# Fitting a minibinder to the ribonuclease P protein

The binder covers a surface of the *Ligilactobacillus salivarius* ribonuclease P protein component where helices, strands and loops come together. Aromatic and aliphatic side chains share this surface with polar and charged ones, many of them lysines and arginines.

Target sequence: MRKSYRVKKEAEFQTVFTQGQSCANRQFVVYMLEKPDQKHFRVGISVGKKIGNAVARNWVKRRIRQSLTELKPQLKQDCDFLVIARPTVAYMSMAEVKEHLKHVLKLAKVLGE

The starting binder is a helical protein of 63 residues: QNKKRRKRMMRRLAEKLKDKERHKKLGITKEETVEMIVDIVADLYGLSDEVEEELFEELMEEV

None of these binders has been made or assayed, so structures and outcomes alike are computed. Each trial makes one or more replacements in the parent, the best design so far, and is compared with it.

## Trial 1: E53L

What happens when leucine replaces E53 in the binder's fourth helix? The design ranks level with the parent, which is kept. The glutamate only grazes target K49, and leucine finds no lasting partner, so there seems little to lose or gain.

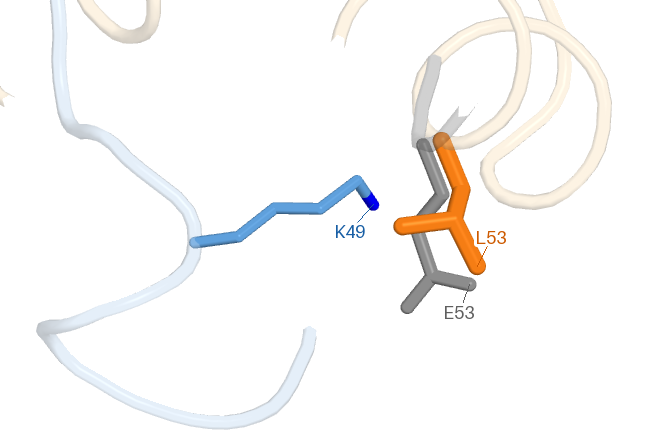
E53L is shown with the old side chain in gray, the new one in orange and target K49 in blue. Only one of the repeated predictions is pictured each time, with dashes for its possible hydrogen bonds; only those that persist from model to model count as bonds in the text.

## Trial 2: I28Y and D39Y

How does the binder fare with tyrosines at loop position 28 and third-helix position 39? It ranks lower, and the parent stays. In the parent, I28 rests against target V29, while D39 hydrogen-bonds to target S46 and the backbone of V47. The variant cannot be placed reliably. The rings may be too bulky, but their effects cannot be separated.

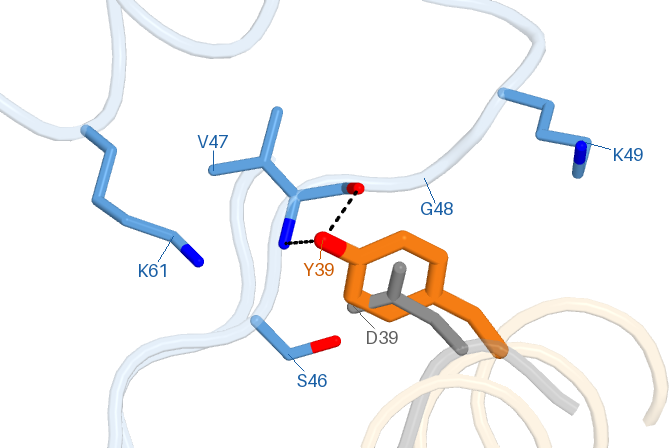
D39Y is shown with target S46, V47, G48, K49 and K61.

## Trial 3: I37M

Does methionine in place of the binder's third-helix I37 make a difference? The ranking hardly moves, so isoleucine stays. Both side chains lie against target F17, although binder L13 loses its contact with that ring in the variant. Either hydrophobic shape appears acceptable.

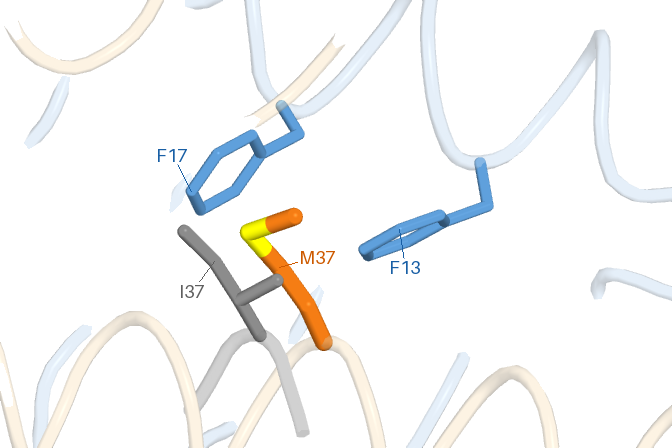
I37M appears beside target F13 and F17.

## Trial 4: L13R and R22L

What comes of L13R in the binder's first helix and R22L in its second? The pair underperforms in silico and is dropped. The parent's L13 leans on target F17, while its R22 hydrogen-bonds to the F17 backbone and touches target Y31. The variant's pose is uncertain. Adding charge beside a ring or removing a hydrogen-bond donor could each be costly.

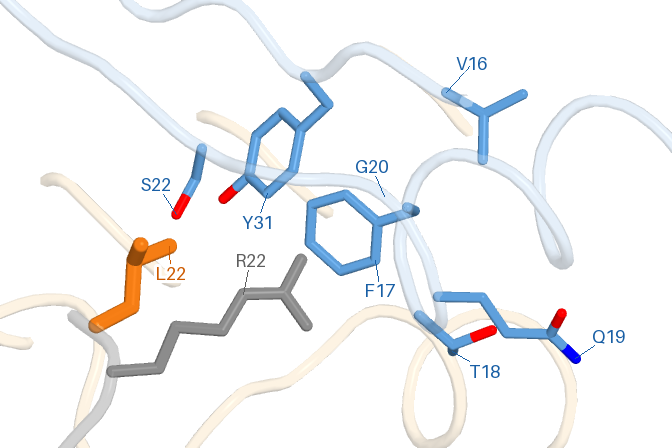
R22L is overlaid on the parent's pose near target F17, S22 and Y31.

## Trial 5: R12K

Can lysine stand in for R12 on the binder's first helix? It ranks about the same, and the parent is retained. A hydrogen bond to target Q14 gives way to simple packing against that residue, suggesting that the bond matters little.

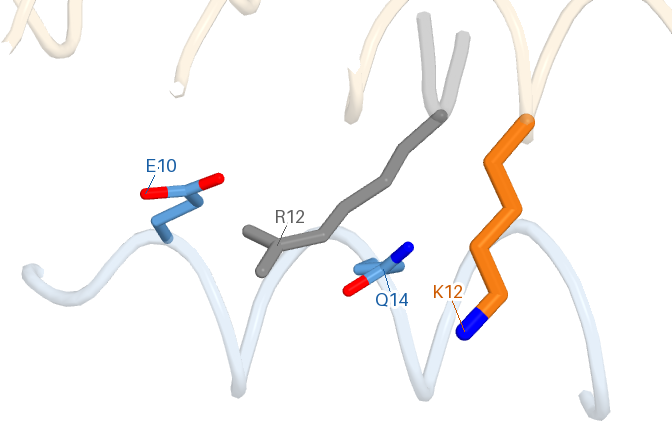
R12K is drawn with target E10 and Q14.

## Trial 6: R5Y and I40N

What if the binder takes R5Y in its first helix and I40N in its third? It ranks lower, and neither replacement is kept. The parent's R5 only brushes target E10, whereas its I40 sits against target F13. No dependable pose emerges for the variant. A polar amide facing phenylalanine is a plausible cause, though R5Y may contribute.

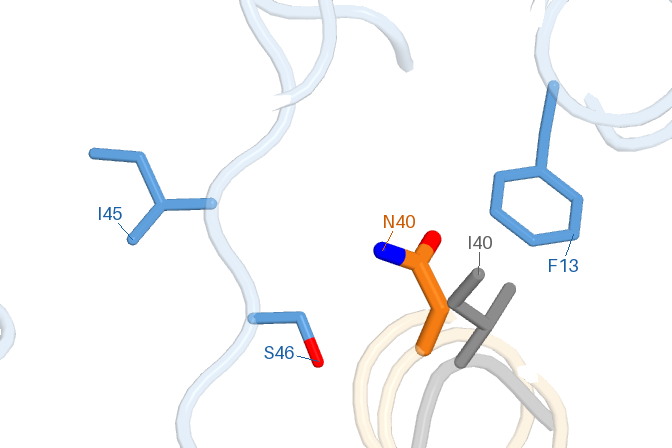
I40N is shown with target F13, I45 and S46.

## Trial 7: M36R

How does arginine do at M36 in the binder's third helix? It underperforms in silico, so methionine remains. M36 nestles against target V29 and I84, while the variant has no trustworthy placement. This hydrophobic patch probably cannot compensate a charged group for the water it would shed.

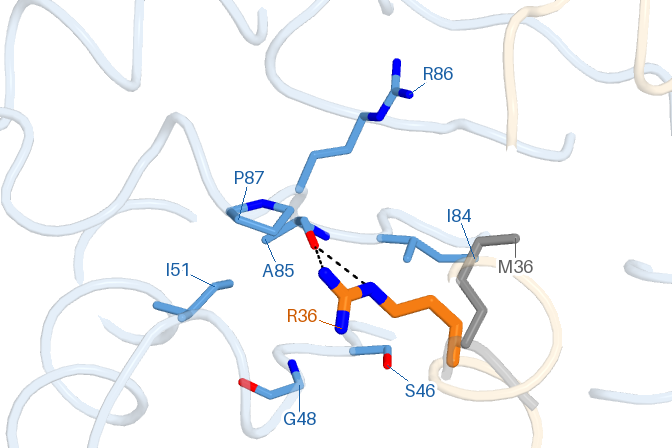
M36R appears among target residues including S46, I51, I84 and R86.

## Trial 8: Y45H

What does histidine change at the binder's third-helix Y45? The rank is essentially unchanged, and tyrosine stays. Histidine keeps a hydrogen bond to target E10 and also packs against it, so either polar ring seems to serve. Elsewhere, target F17 trades contact with binder I37 for binder I40.

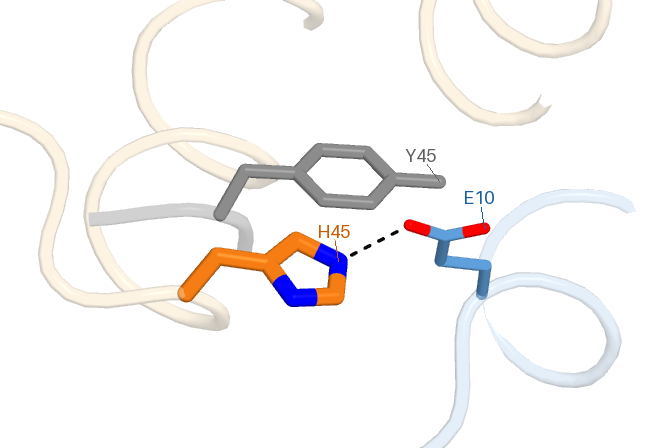
Y45H is drawn beside target E10.

## Trial 9: D43N

Does it matter if D43 in the binder's third helix becomes neutral asparagine? The variant roughly ties with the parent, which continues. A salt bridge to target K61 dwindles to glancing contact with target I45 and K61. The bridge apparently adds little, as is common where water competes for charges.

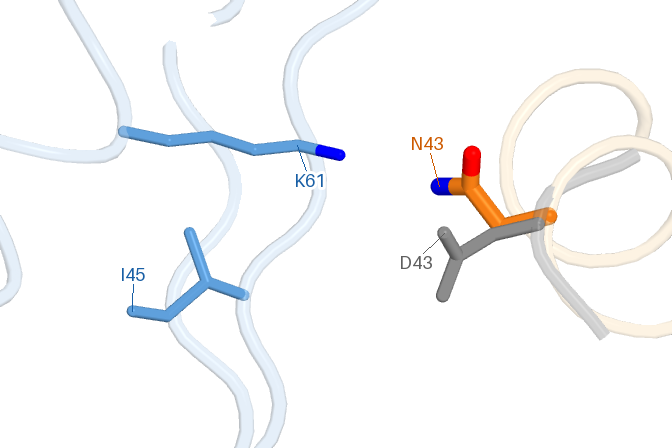
D43N is shown with target I45 and K61.

## Trial 10: R22H

What follows when histidine replaces R22 in the binder's second helix? The design ranks higher and becomes the parent. Arginine hydrogen-bonds to the backbone of target F17 and rests on target Y31, whereas histidine hydrogen-bonds to Y31 itself.

Other contacts shift too. Binder K25 gains a hydrogen bond to the backbone of target S22, binder I40 reaches target F17, and binder I28 leaves target V29. Binder E35 exchanges its contacts with target G48 and K49 for a salt bridge to target K50. A compact polar ring may let the helices settle more favorably.

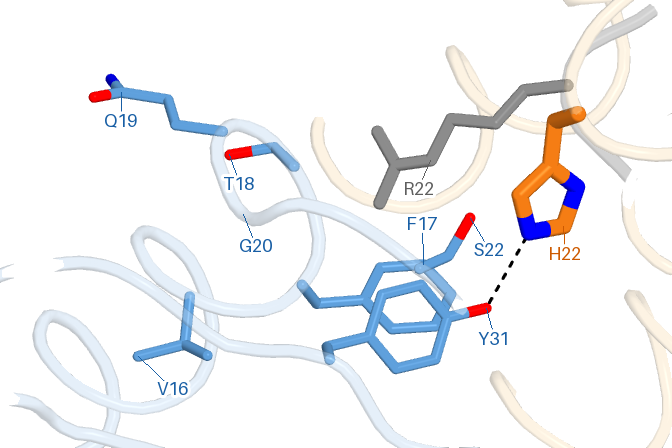
R22H appears with target residues including F17, S22 and Y31.

## Trial 11: L47V

Where does shortening the binder's loop residue L47 to valine leave the design? It ranks alongside the parent and is not adopted. Neither side chain holds a lasting contact with the target, which probably explains the tie, although binder K16 gains a hydrogen bond to the backbone of target F17.

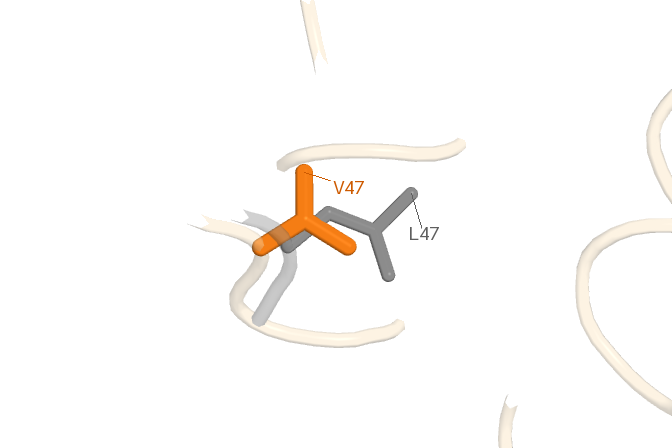
L47V is shown with no target residue close enough to draw.

## Trial 12: R12N and I40L

How do first-helix R12N and third-helix I40L affect the binder together? The variant ranks lower and is set aside. In the parent, R12 touches target Q14 and I40 touches target F17, but the variant's arrangement is unresolved. Asparagine may lack reach, or leucine's different branching may fit poorly.

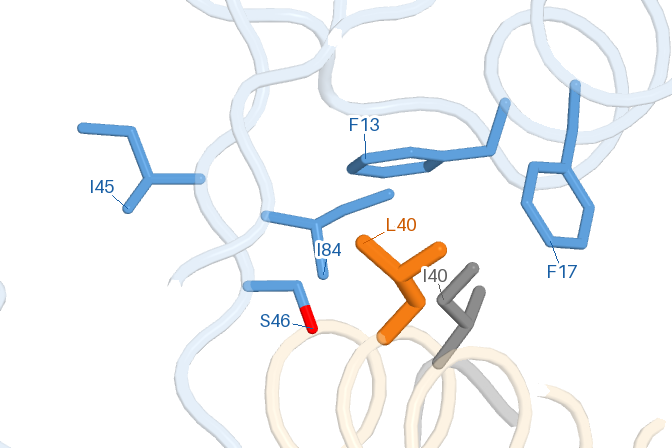
I40L is drawn with target F13, F17, I45, S46 and I84.

## Trial 13: E32N and E52D

What is the effect of E32N in the binder's third helix with E52D in its fourth? The design ranks far lower, and the parent stands. Binder E32 and E52 form salt bridges with target R86 and K49, respectively, while the variant yields no credible pose. Lost charge at 32, shorter reach at 52, or both could be responsible.

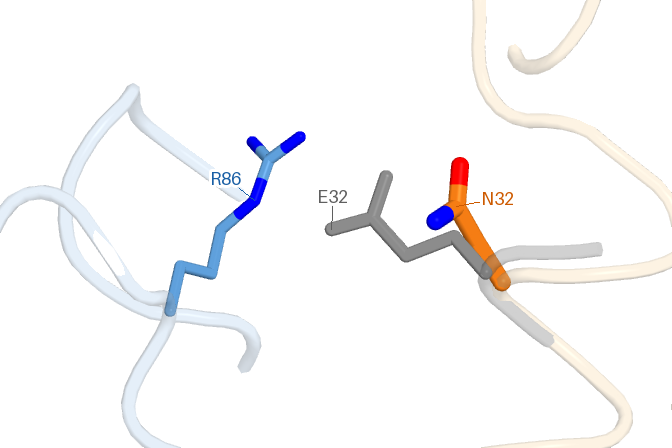
E32N is overlaid on the parent's pose beside target R86.

## Trial 14: M9F and E35Q

What happens with M9F in the binder's first helix and E35Q in its third? The design outperforms the parent in silico by a wide margin and takes its place. Where methionine meets only target E10, phenylalanine spreads across target E10, F13 and Q14. Glutamine stays against target K50 but gives up the salt bridge.

Meanwhile, binder E53 gains a salt bridge to target K49, and binder K16 leaves target T18 and hydrogen-bonds to the backbone of target F17. Broader aromatic packing could explain the gain, but neither replacement is tested alone.

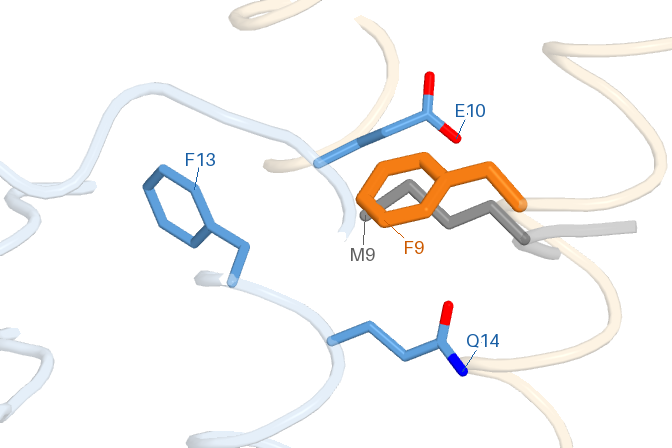
M9F is shown with target E10, F13 and Q14.

## Trial 15: K16R and L44Q

How does the binder respond to first-helix K16R with third-helix L44Q? It ranks lower, so both are discarded. Arginine still touches target F17 and adds target T18 and Y31, while hydrogen bonding moves from the F17 backbone to those of target T18 and G20. Glutamine keeps leucine's contact with target E10 and bonds to the backbone of target K8, but loses target F13. That lost hydrophobic packing may outweigh the new bonds.

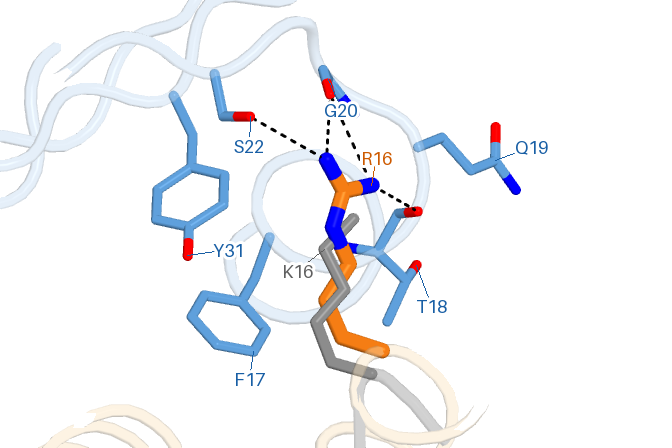
K16R appears with target F17, T18, Q19, G20, S22 and Y31.

## Trial 16: K16R and D43E

What if K16R comes instead with D43E in the binder's third helix? The ranking is about even, and the parent is kept. Arginine again lies against target F17, T18 and Y31, now bonding to the backbones of target F17 and G20. Glutamate preserves the salt bridge to target K61. This points toward L44Q as the previous trial's liability, without proving it.

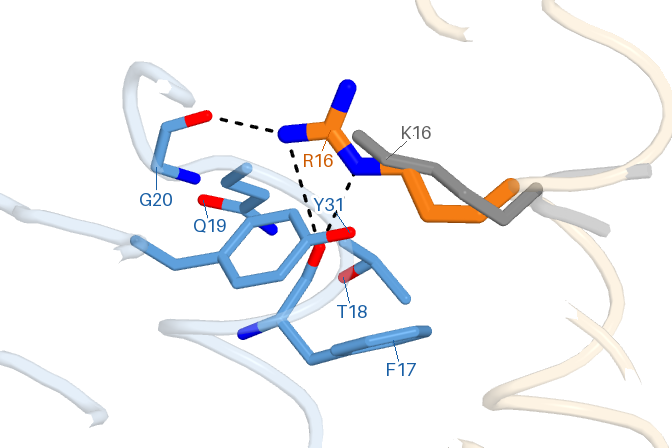
K16R is drawn with target F17, T18, Q19, G20 and Y31.

## The resulting design

The best design comes from trial 14, carries M9F, R22H and E35Q, and ranks far higher than the start, with a confidently predicted interface.

Final sequence: QNKKRRKRFMRRLAEKLKDKEHHKKLGITKEETVQMIVDIVADLYGLSDEVEEELFEELMEEV

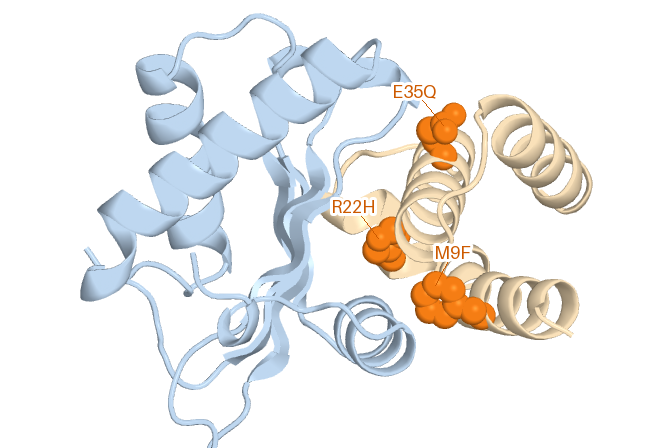
The whole final complex shows the target in pale blue and the binder in pale orange, with M9F, R22H and E35Q as orange spheres.

## What this target wants from a binder

The predictions favor a hydrophobic center, with binder F9, L13, I37, I40 and L44 covering target F13 and F17, and binder M36 against target V29 and I84. Support for F9 comes only in company with Q35.

Around that center, they favor histidine at binder position 22, hydrogen-bonded to target Y31, and keeping binder E32 and E52 opposite target R86 and K49. The binder tolerates lysine at 12, methionine at 37, asparagine at 43, histidine at 45 and valine at 47.

The clearest thing to avoid is arginine at binder position 36. Paired replacements also caution, less directly, against polar side chains at 13, 40 and 44, altered branching at 40, and bulky rings at 28 and 39. Overall, the predictions favor preserving the hydrophobic fit over simply adding hydrogen bonds.